The binder covers a patch of the Fe-S cluster protector protein from a Chloroflexota bacterium that combines helical surface with neighboring loops. It is an antibody Fv, numbered sequentially along each chain, and residues given without a chain name are the target's. Structures and binding changes here come from computational prediction, with nothing measured at the bench.

Target: MTETHDVACSRCGRTAAGIAEPPVAGDVGQLVYDHVCRECWSEWFEQSVNVINHHGLNPALREHRLQLYEIMKEFLNIPGRTPSQ

Starting design: VH: QVQLQESGPGLVKPSETLSLTCTVSGYTINDEDGWGWIRQPPGKGLEWIGSIFGGDYTEYNPSLKTRVTISVDTSKNQFSLKLSSVTAADTAVYYCARQSLLENPSGRPHFFAFDIWGQGTMVTVSS VL: QSALTQPPSASGSPGQSVTISCTGTSSDIGLLPFVSWYQQHPGKAPKLMIYEVSTRASGVPDRFSGSKSGNTASLTVSGLQAEDEADYYCSSPASPFRRVFGGGTKLTVL

The predicted pose of the binder on its target:
């Protein structure tokens, strides 16, 4: 798909432009690409700073990264759970 | 004390695979940091190629990701770059760098920055 | 082209202050406190100078300072010295793990 694609955004419910590329590697990045508009992604990315700081997360660590992704999916109202891996 | 050193062939033929290794001394590669590759074509700016976190989680520049593989060999305390199907546009100085979660004055780590860099190695793609 | 815009050059005389700008969007600079700055002398590797907008890396003189306003981050070099002549790059996250560099600014000390 080219740089522009519309999504039925899982968080805001509007049909709006999605982000140009999956923002992270793997299945969870594809879920964001398929379901989340640019505006809602930007809101999460800003909020993720607070989540990381509040929980003392290091996203390099697998367990912390998976926790961050579960919080992200809840924030963005994305269906399904992040695989434990 | 911590040092990173790039190694690999300085000349690579078009369509072949560019292969570089970064050797880390004075510090043990672990799962708390990222290890990245950045390149700089002659006279041009820096371009992030990709990084590996936790030994097996990779993130790549979307413009390069179909051609890039980064891996870690913990037994040798090294990480590596492979870039396939090279062209003259891939001629650059290649740097390896540690991508660490640095604390700010408030004591809160936020995001990775490239705090230690190798000296760089020139790779030329030519017939 | 870089997603972060820097002026291609800047200059000042010894003792003066010079400010280098790095302009992005609300999603890479405006909303996030993650801008970093790197200094690169000719033929040398980049060196981390500033991270998280305004925090100096270890060993960096306090005449180097960083700030942010809106979608623009700034590196200010005060008390300009000959050894400050170098290229300067800003960087910001494109996503949690990915980094983007500005196009670079060549600082000349007159």
């Amino acid at each position: 798909m080219t740089e522009t694609h519309d999504v039925a955004c899982s968080r805001c419910g509007r049909t709006a432009a999605g982000i140009a590329e999956p923002p992270v590697a793997g299945d969870v990045g594809q879920l964001v690409y398929d379901h989340v508009c640019r505006e809602c992604w930007s809101e999460w990315f800003e909020q993720s700073v607070n989540v990381i700081n509040h929980h003392g997360l290091n996203p390099a660590l697998r367990e912390h990264r998976l926790q961050l992704y579960e919080i992200m999916k809840e924030f963005l109202n994305i269906p399904g759970r992040t695989p434990s891996q | 004390q911590v040092q990173l050193q790039e190694s690999g062939p300085g000349l690579v033929k078009p369509s072949e695979t560019l292969s570089l290794t970064c050797t880390v001394s004075g510090y043990t590669i672990n799962d708390e940091d990222g290890w990245g590759w950045i390149r700089q074509p002659p006279g041009k700016g820096l371009e992030w190629i990709g990084s590996i976190f936790g030994g097996d989680y990779t993130e790549y520049n979307p413009s390069l990701k179909t051609r890039v593989t980064i891996s870690v060999d913990t037994s040798k305390n090294q990480f590596s770059l492979k870039l396939s199907s090279v062209t003259a546009a891939d001629t650059a100085v290649y740097y390896c760098a540690r991508q660490s979660l640095l604390e700010n004055p408030s004591g809160r780590p936020h995001f990775f920055a490239f705090d230690i860099w190798g000296q760089g190695t020139m790779v030329t793609v030519s017939s | 082209q870089s997603a972060l815009t820097q002026p291609p050059s800047a200059s000042g005389s010894p003792g003066q202050s010079v400010t280098i700008s790095c302009t992005g969007t609300s999603s890479d600079i405006g909303l996030l406190p993650f801008v970093s700055w790197y200094q690169q002398h000719p033929g040398k590797a980049p060196k981390l100078m500033i991270y998280e907008v305004s925090t100096r890396a270890s060993g960096v003189p306090d005449r180097f300072s960083g700030s942010k306003s809106g979608n623009t981050a700034s590196l200010t070099v005060s008390g300009l010295q000959a050894e400050d002549e170098a290229d300067y790059y800003c960087s910001s996250p494109a996503s949690p793990f990915r980094r983007v560099f500005g196009g670079g600014t060549k600082l000349t000390v007159l």

Each step mutates the template, the best design so far.

We begin with heavy-chain Y to H at position 57 and L to M at 101, plus light-chain L to F at 31. The result ranks far worse. In the template, heavy-chain Y57 of CDR-H2 lies against A25 and R65 and hydrogen-bonds to Y69. The variant cannot be placed reliably, so its contacts offer no explanation.

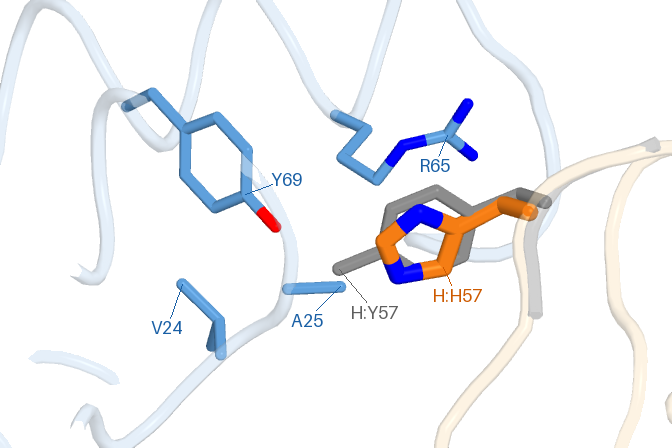
Heavy-chain Y to H at 57, overlaid on the earlier pose near A25, R65 and Y69, with the old side chain gray, the new orange and target residues blue. Here and below, any dashes link polar atoms that lie close in one sampled model; the text counts only contacts that most of the models share.

Step two changes light-chain S to T at position 27, P to V at 96 and F to V at 97, for a large predicted loss. Light-chain T27 settles against S42, but in CDR-L3, position 96 trades V24, W41 and F45 for P59, and position 97 leaves V24, P59 and R65. Valine probably cannot fill the space the ring occupied.

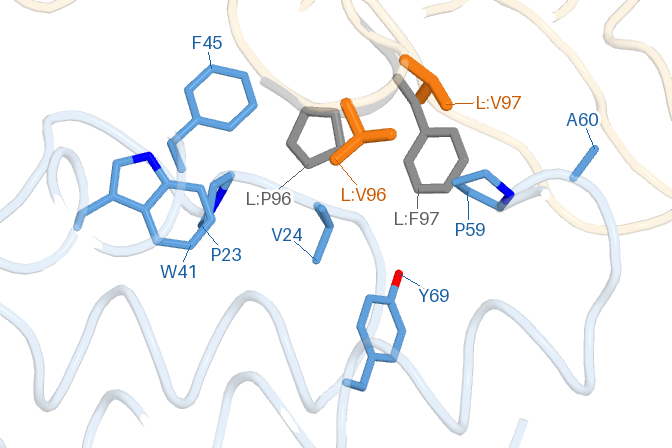
Light-chain P to V at 96 and F to V at 97, with V24, W41, F45 and P59.

Heavy-chain L to M at position 101, with light-chain G to V at 30, gives a better predicted binder and becomes the template. The methionine in CDR-H3 keeps leucine's contact with N58 and adds P59, plausibly because an unbranched chain follows the loop more closely. The valine finds no lasting partner, though it could influence the shape of CDR-L1.

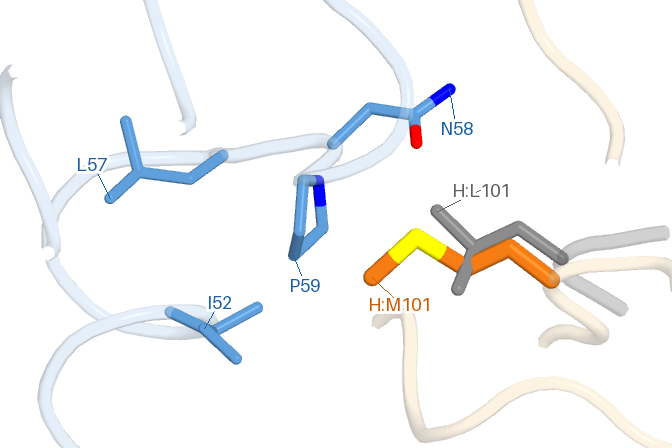
Heavy-chain L to M at 101, beside N58 and P59.

Next come heavy-chain D to Q at position 31 and light-chain I to T at 29 and S to T at 95. The ranking is essentially unchanged, and the template stays. Light-chain T95 preserves serine's hydrogen bond to the P23 backbone, while heavy-chain Q31 loosens from L61 and light-chain T29 gives up a marginal touch on F45.

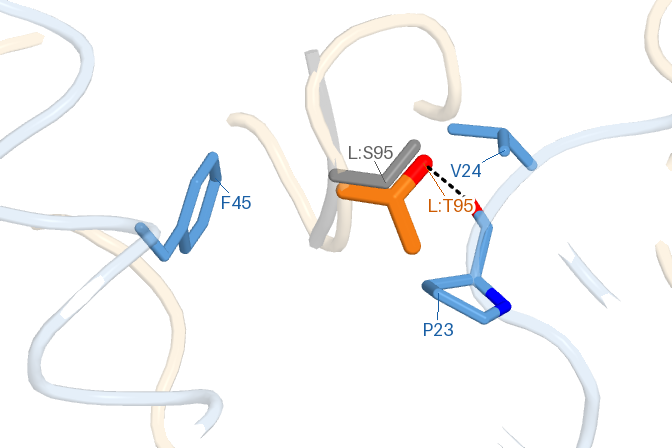
Light-chain S to T at 95, with P23, V24 and F45.

Heavy-chain R to H at position 108 and P to L at 109 are computed to be neutral and are not kept. Unlike proline, leucine has a backbone NH, and position 109 now makes a main-chain hydrogen bond to N53. The histidine, however, only grazes N53, where arginine sat snugly, so the effects may cancel.

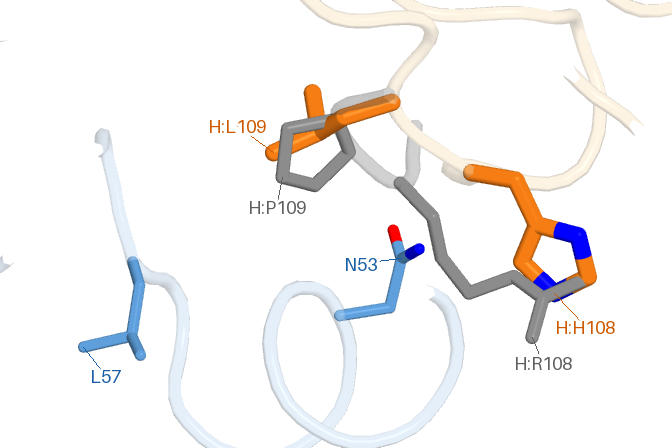
Heavy-chain R to H at 108 and P to L at 109, near N53 and L57.

Step six combines heavy-chain P to L at position 109 and F to P at 111 with light-chain L to V at 32. This is expected to be a stronger binder and is the new template. Heavy-chain L109 repeats its backbone bond and now nestles against I52, N53 and G56. Heavy-chain P111 retains I52 but vacates F45 and V49, which light-chain V32 covers, along with E46; the leucine it replaces had drifted out of contact. The chains seem to share this largely hydrophobic helix face more comfortably, though no single mutation can be credited.

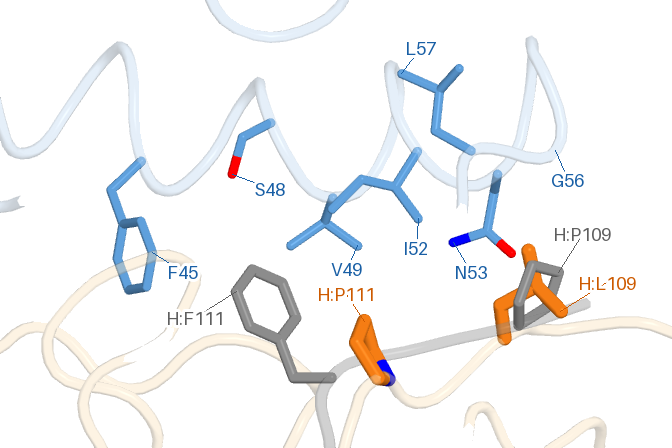
Heavy-chain P to L at 109 and F to P at 111, with F45, V49, I52, N53 and G56.

With heavy-chain F to N at position 112 and light-chain S to A at 27 and D to Q at 28, the design ranks much worse. The light-chain mutations remove a hydrogen bond and a salt bridge to R38, and the small, polar asparagine abandons P59 and A60. Either loss could matter.

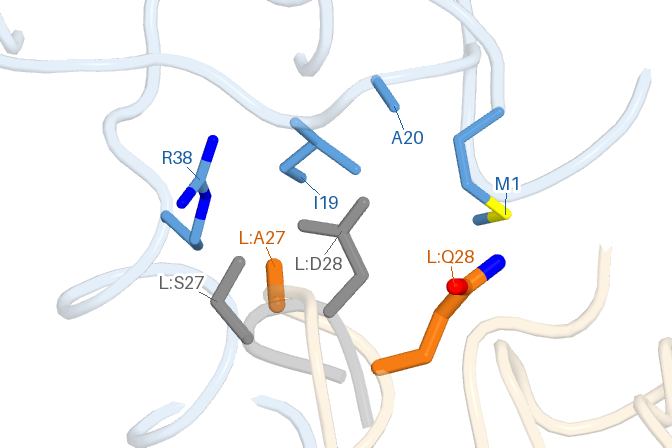
Light-chain S to A at 27 and D to Q at 28, near R38.

Heavy-chain E to Y at position 32 and L to K at 109, plus light-chain V to Y at 30, are computed to be unfavorable. Heavy-chain Y32 adds L61, and light-chain Y30 exchanges E46 for F45. The lysine keeps the backbone bond to N53 but loses leucine's packing on I52, N53 and G56, suggesting that this spot prefers a nonpolar side chain.

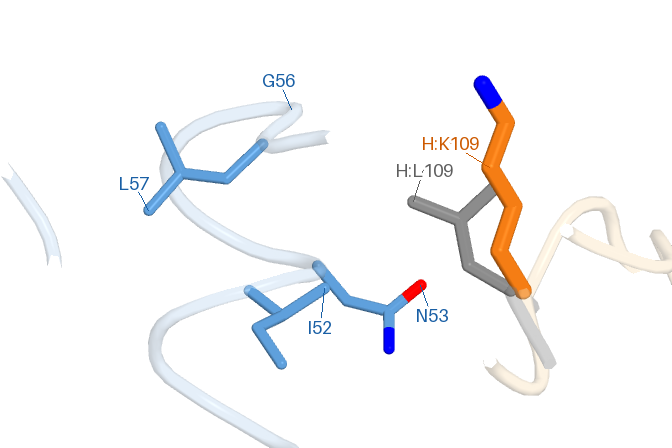
Heavy-chain L to K at 109, with I52, N53 and G56.

Heavy-chain M to H at position 101 and light-chain V to L at 30 make a poorer predicted binder. Histidine gains a hydrogen bond to N58 but lets go of P59. Light-chain V30, which in this template touches S42 and E46, keeps only S42 as leucine. The new polar bond apparently fails to repay the lost packing.

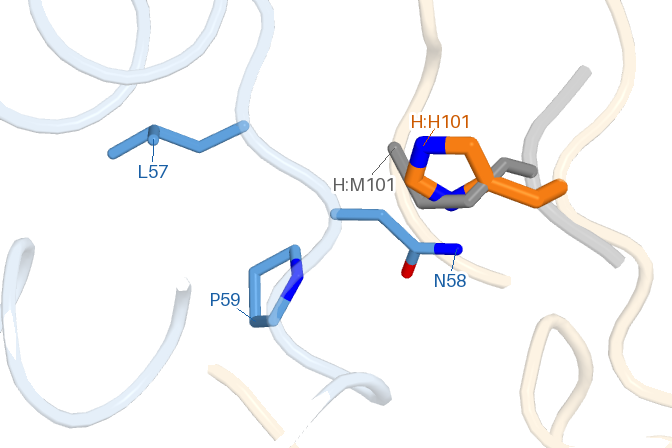
Heavy-chain M to H at 101, beside N58 and P59.

Step ten brings heavy-chain D to E at position 31 and E to D at 59, with light-chain S to R at 95. It ranks about level, leaving the template in place. The arginine swaps the P23 backbone bond for a salt bridge to E21 and contact with W41. The shortened heavy-chain D59 loses V24 and A25, perhaps offsetting that, while heavy-chain position 31 remains peripheral.

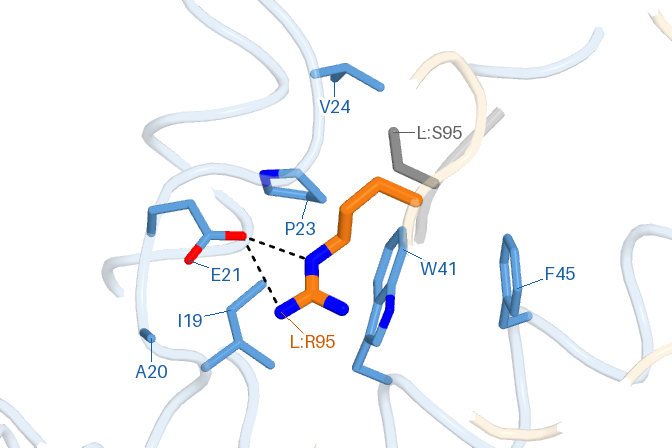
Light-chain S to R at 95, with E21, P23 and W41.

Heavy-chain E to Y at position 32 and Y to W at 57 bring no clear predicted change and are set aside. Position 32 bonds to N58 through its backbone, which tyrosine preserves. Tryptophan replaces the hydrogen bond to Y69 with packing across A25, R65 and Y69, seemingly an even trade.

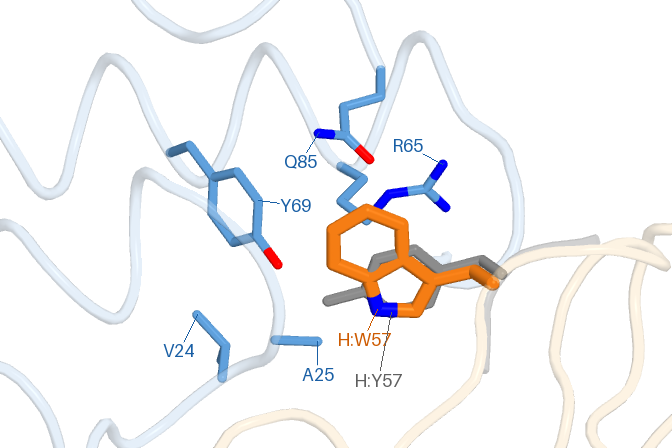
Heavy-chain Y to W at 57, with A25, R65 and Y69.

Heavy-chain F to I at position 53 and G to I at 107 produce a steep predicted loss. Position 53 still meets A60, and position 107 loses only a glancing contact with N53, so the direct contacts explain little. Contacts with G56, I52 and V49 weaken elsewhere, hinting that replacing a flexible glycine distorts CDR-H3.

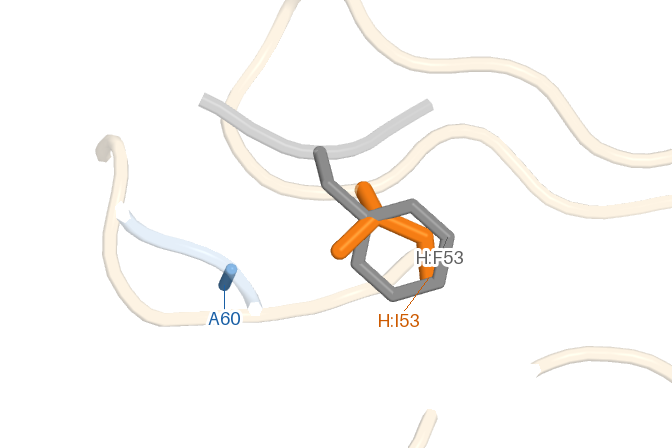
Heavy-chain F to I at 53, beside A60.

Changing heavy-chain L to R at position 109, P to L at 111 and F to N at 112 is expected to give a far weaker binder. The arginine merely brushes N53, and the other two disengage from I52, P59 and A60. This stretch of CDR-H3 loses its hydrophobic footing, a likely cause.

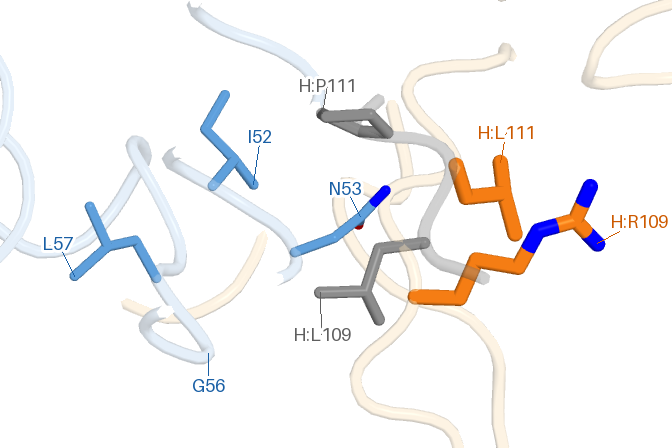
Heavy-chain L to R at 109 and P to L at 111, with I52, N53 and G56.

Light-chain D to E at position 28 and P to Y at 93 rank worse. Glutamate touches R38 but no longer forms the salt bridge, so reach may matter as well as charge. Tyrosine stays on F45, but CDR-H3 slips off I52, perhaps because of the added bulk.

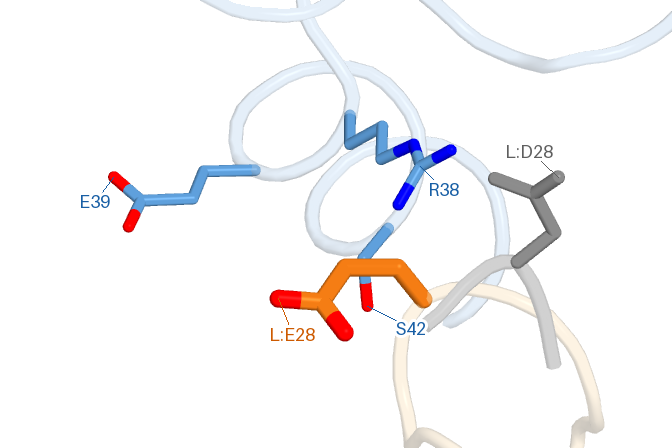
Light-chain D to E at 28, with the old binder overlaid on the new pose, near R38, E39 and S42.

Heavy-chain D to R at position 31, with light-chain F to M at 34 and P to V at 96, is computed to make little difference and is not adopted. The arginine stays at the rim, and methionine holds V49 while releasing I52. Valine keeps L68 and swaps V24 for P59. Its tolerance here points toward light-chain position 97 in step two, although the template differs.

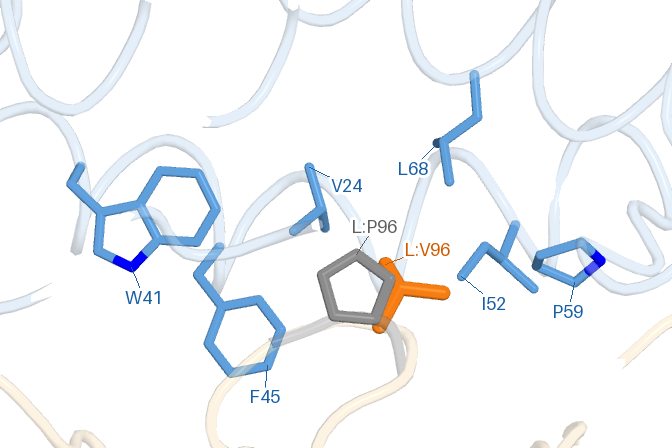
Light-chain P to V at 96, with V24, P59 and L68.

Heavy-chain R to D at position 108 and light-chain S to Y at 27 yield a predicted loss. Tyrosine leans on R38 and bonds to it through the backbone, replacing serine's side-chain bond. Aspartate moves closer to N53, yet its CDR-H3 neighbors lose packing on N53, G56 and I52, which may be the real cost.

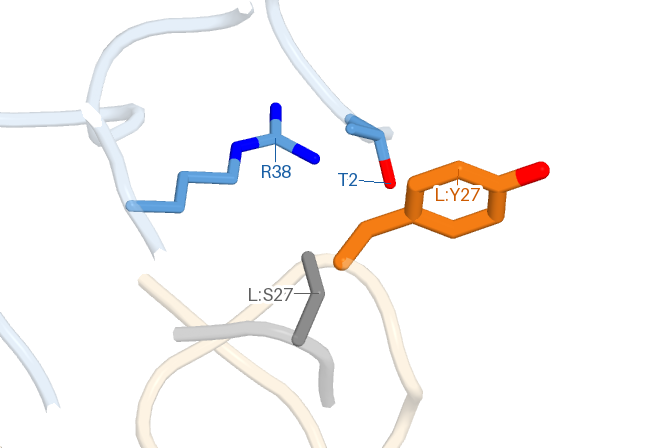
Light-chain S to Y at 27, with T2 and R38.

The best design is the template from step six, which ranks far better than the start and has a confidently modelled interface. It carries heavy-chain M101, L109 and P111 and light-chain V30 and V32.

Final design: VH: QVQLQESGPGLVKPSETLSLTCTVSGYTINDEDGWGWIRQPPGKGLEWIGSIFGGDYTEYNPSLKTRVTISVDTSKNQFSLKLSSVTAADTAVYYCARQSMLENPSGRLHPFAFDIWGQGTMVTVSS VL: QSALTQPPSASGSPGQSVTISCTGTSSDIVLVPFVSWYQQHPGKAPKLMIYEVSTRASGVPDRFSGSKSGNTASLTVSGLQAEDEADYYCSSPASPFRRVFGGGTKLTVL

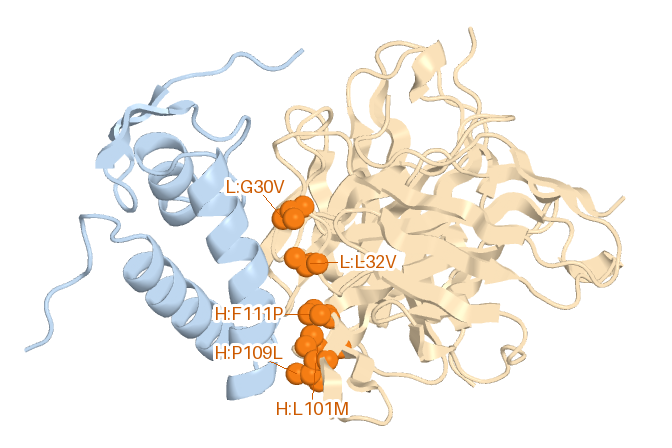
The final complex, target pale blue and binder pale orange, with side chains that differ from the start as orange spheres.

Most mutations came in groups, so individual preferences are inferences. Along the helix from F45 to N53, the predictions favor compact nonpolar residues: light-chain V30 and V32 with heavy-chain L109 and P111. Over the loop from N58 to A60, they favor flexible heavy-chain M101 and aromatic heavy-chain F112 and light-chain F97. R38 appears to want short polar partners, light-chain S27 and D28, while R65 and Y69 accept a large aromatic at heavy-chain 57. Heavy-chain 31 and light-chain 95 seem permissive. The predictions argue against a positive charge at heavy-chain 109, against replacing heavy-chain G107 and F53 together, and against giving up the phenylalanines that cover P59.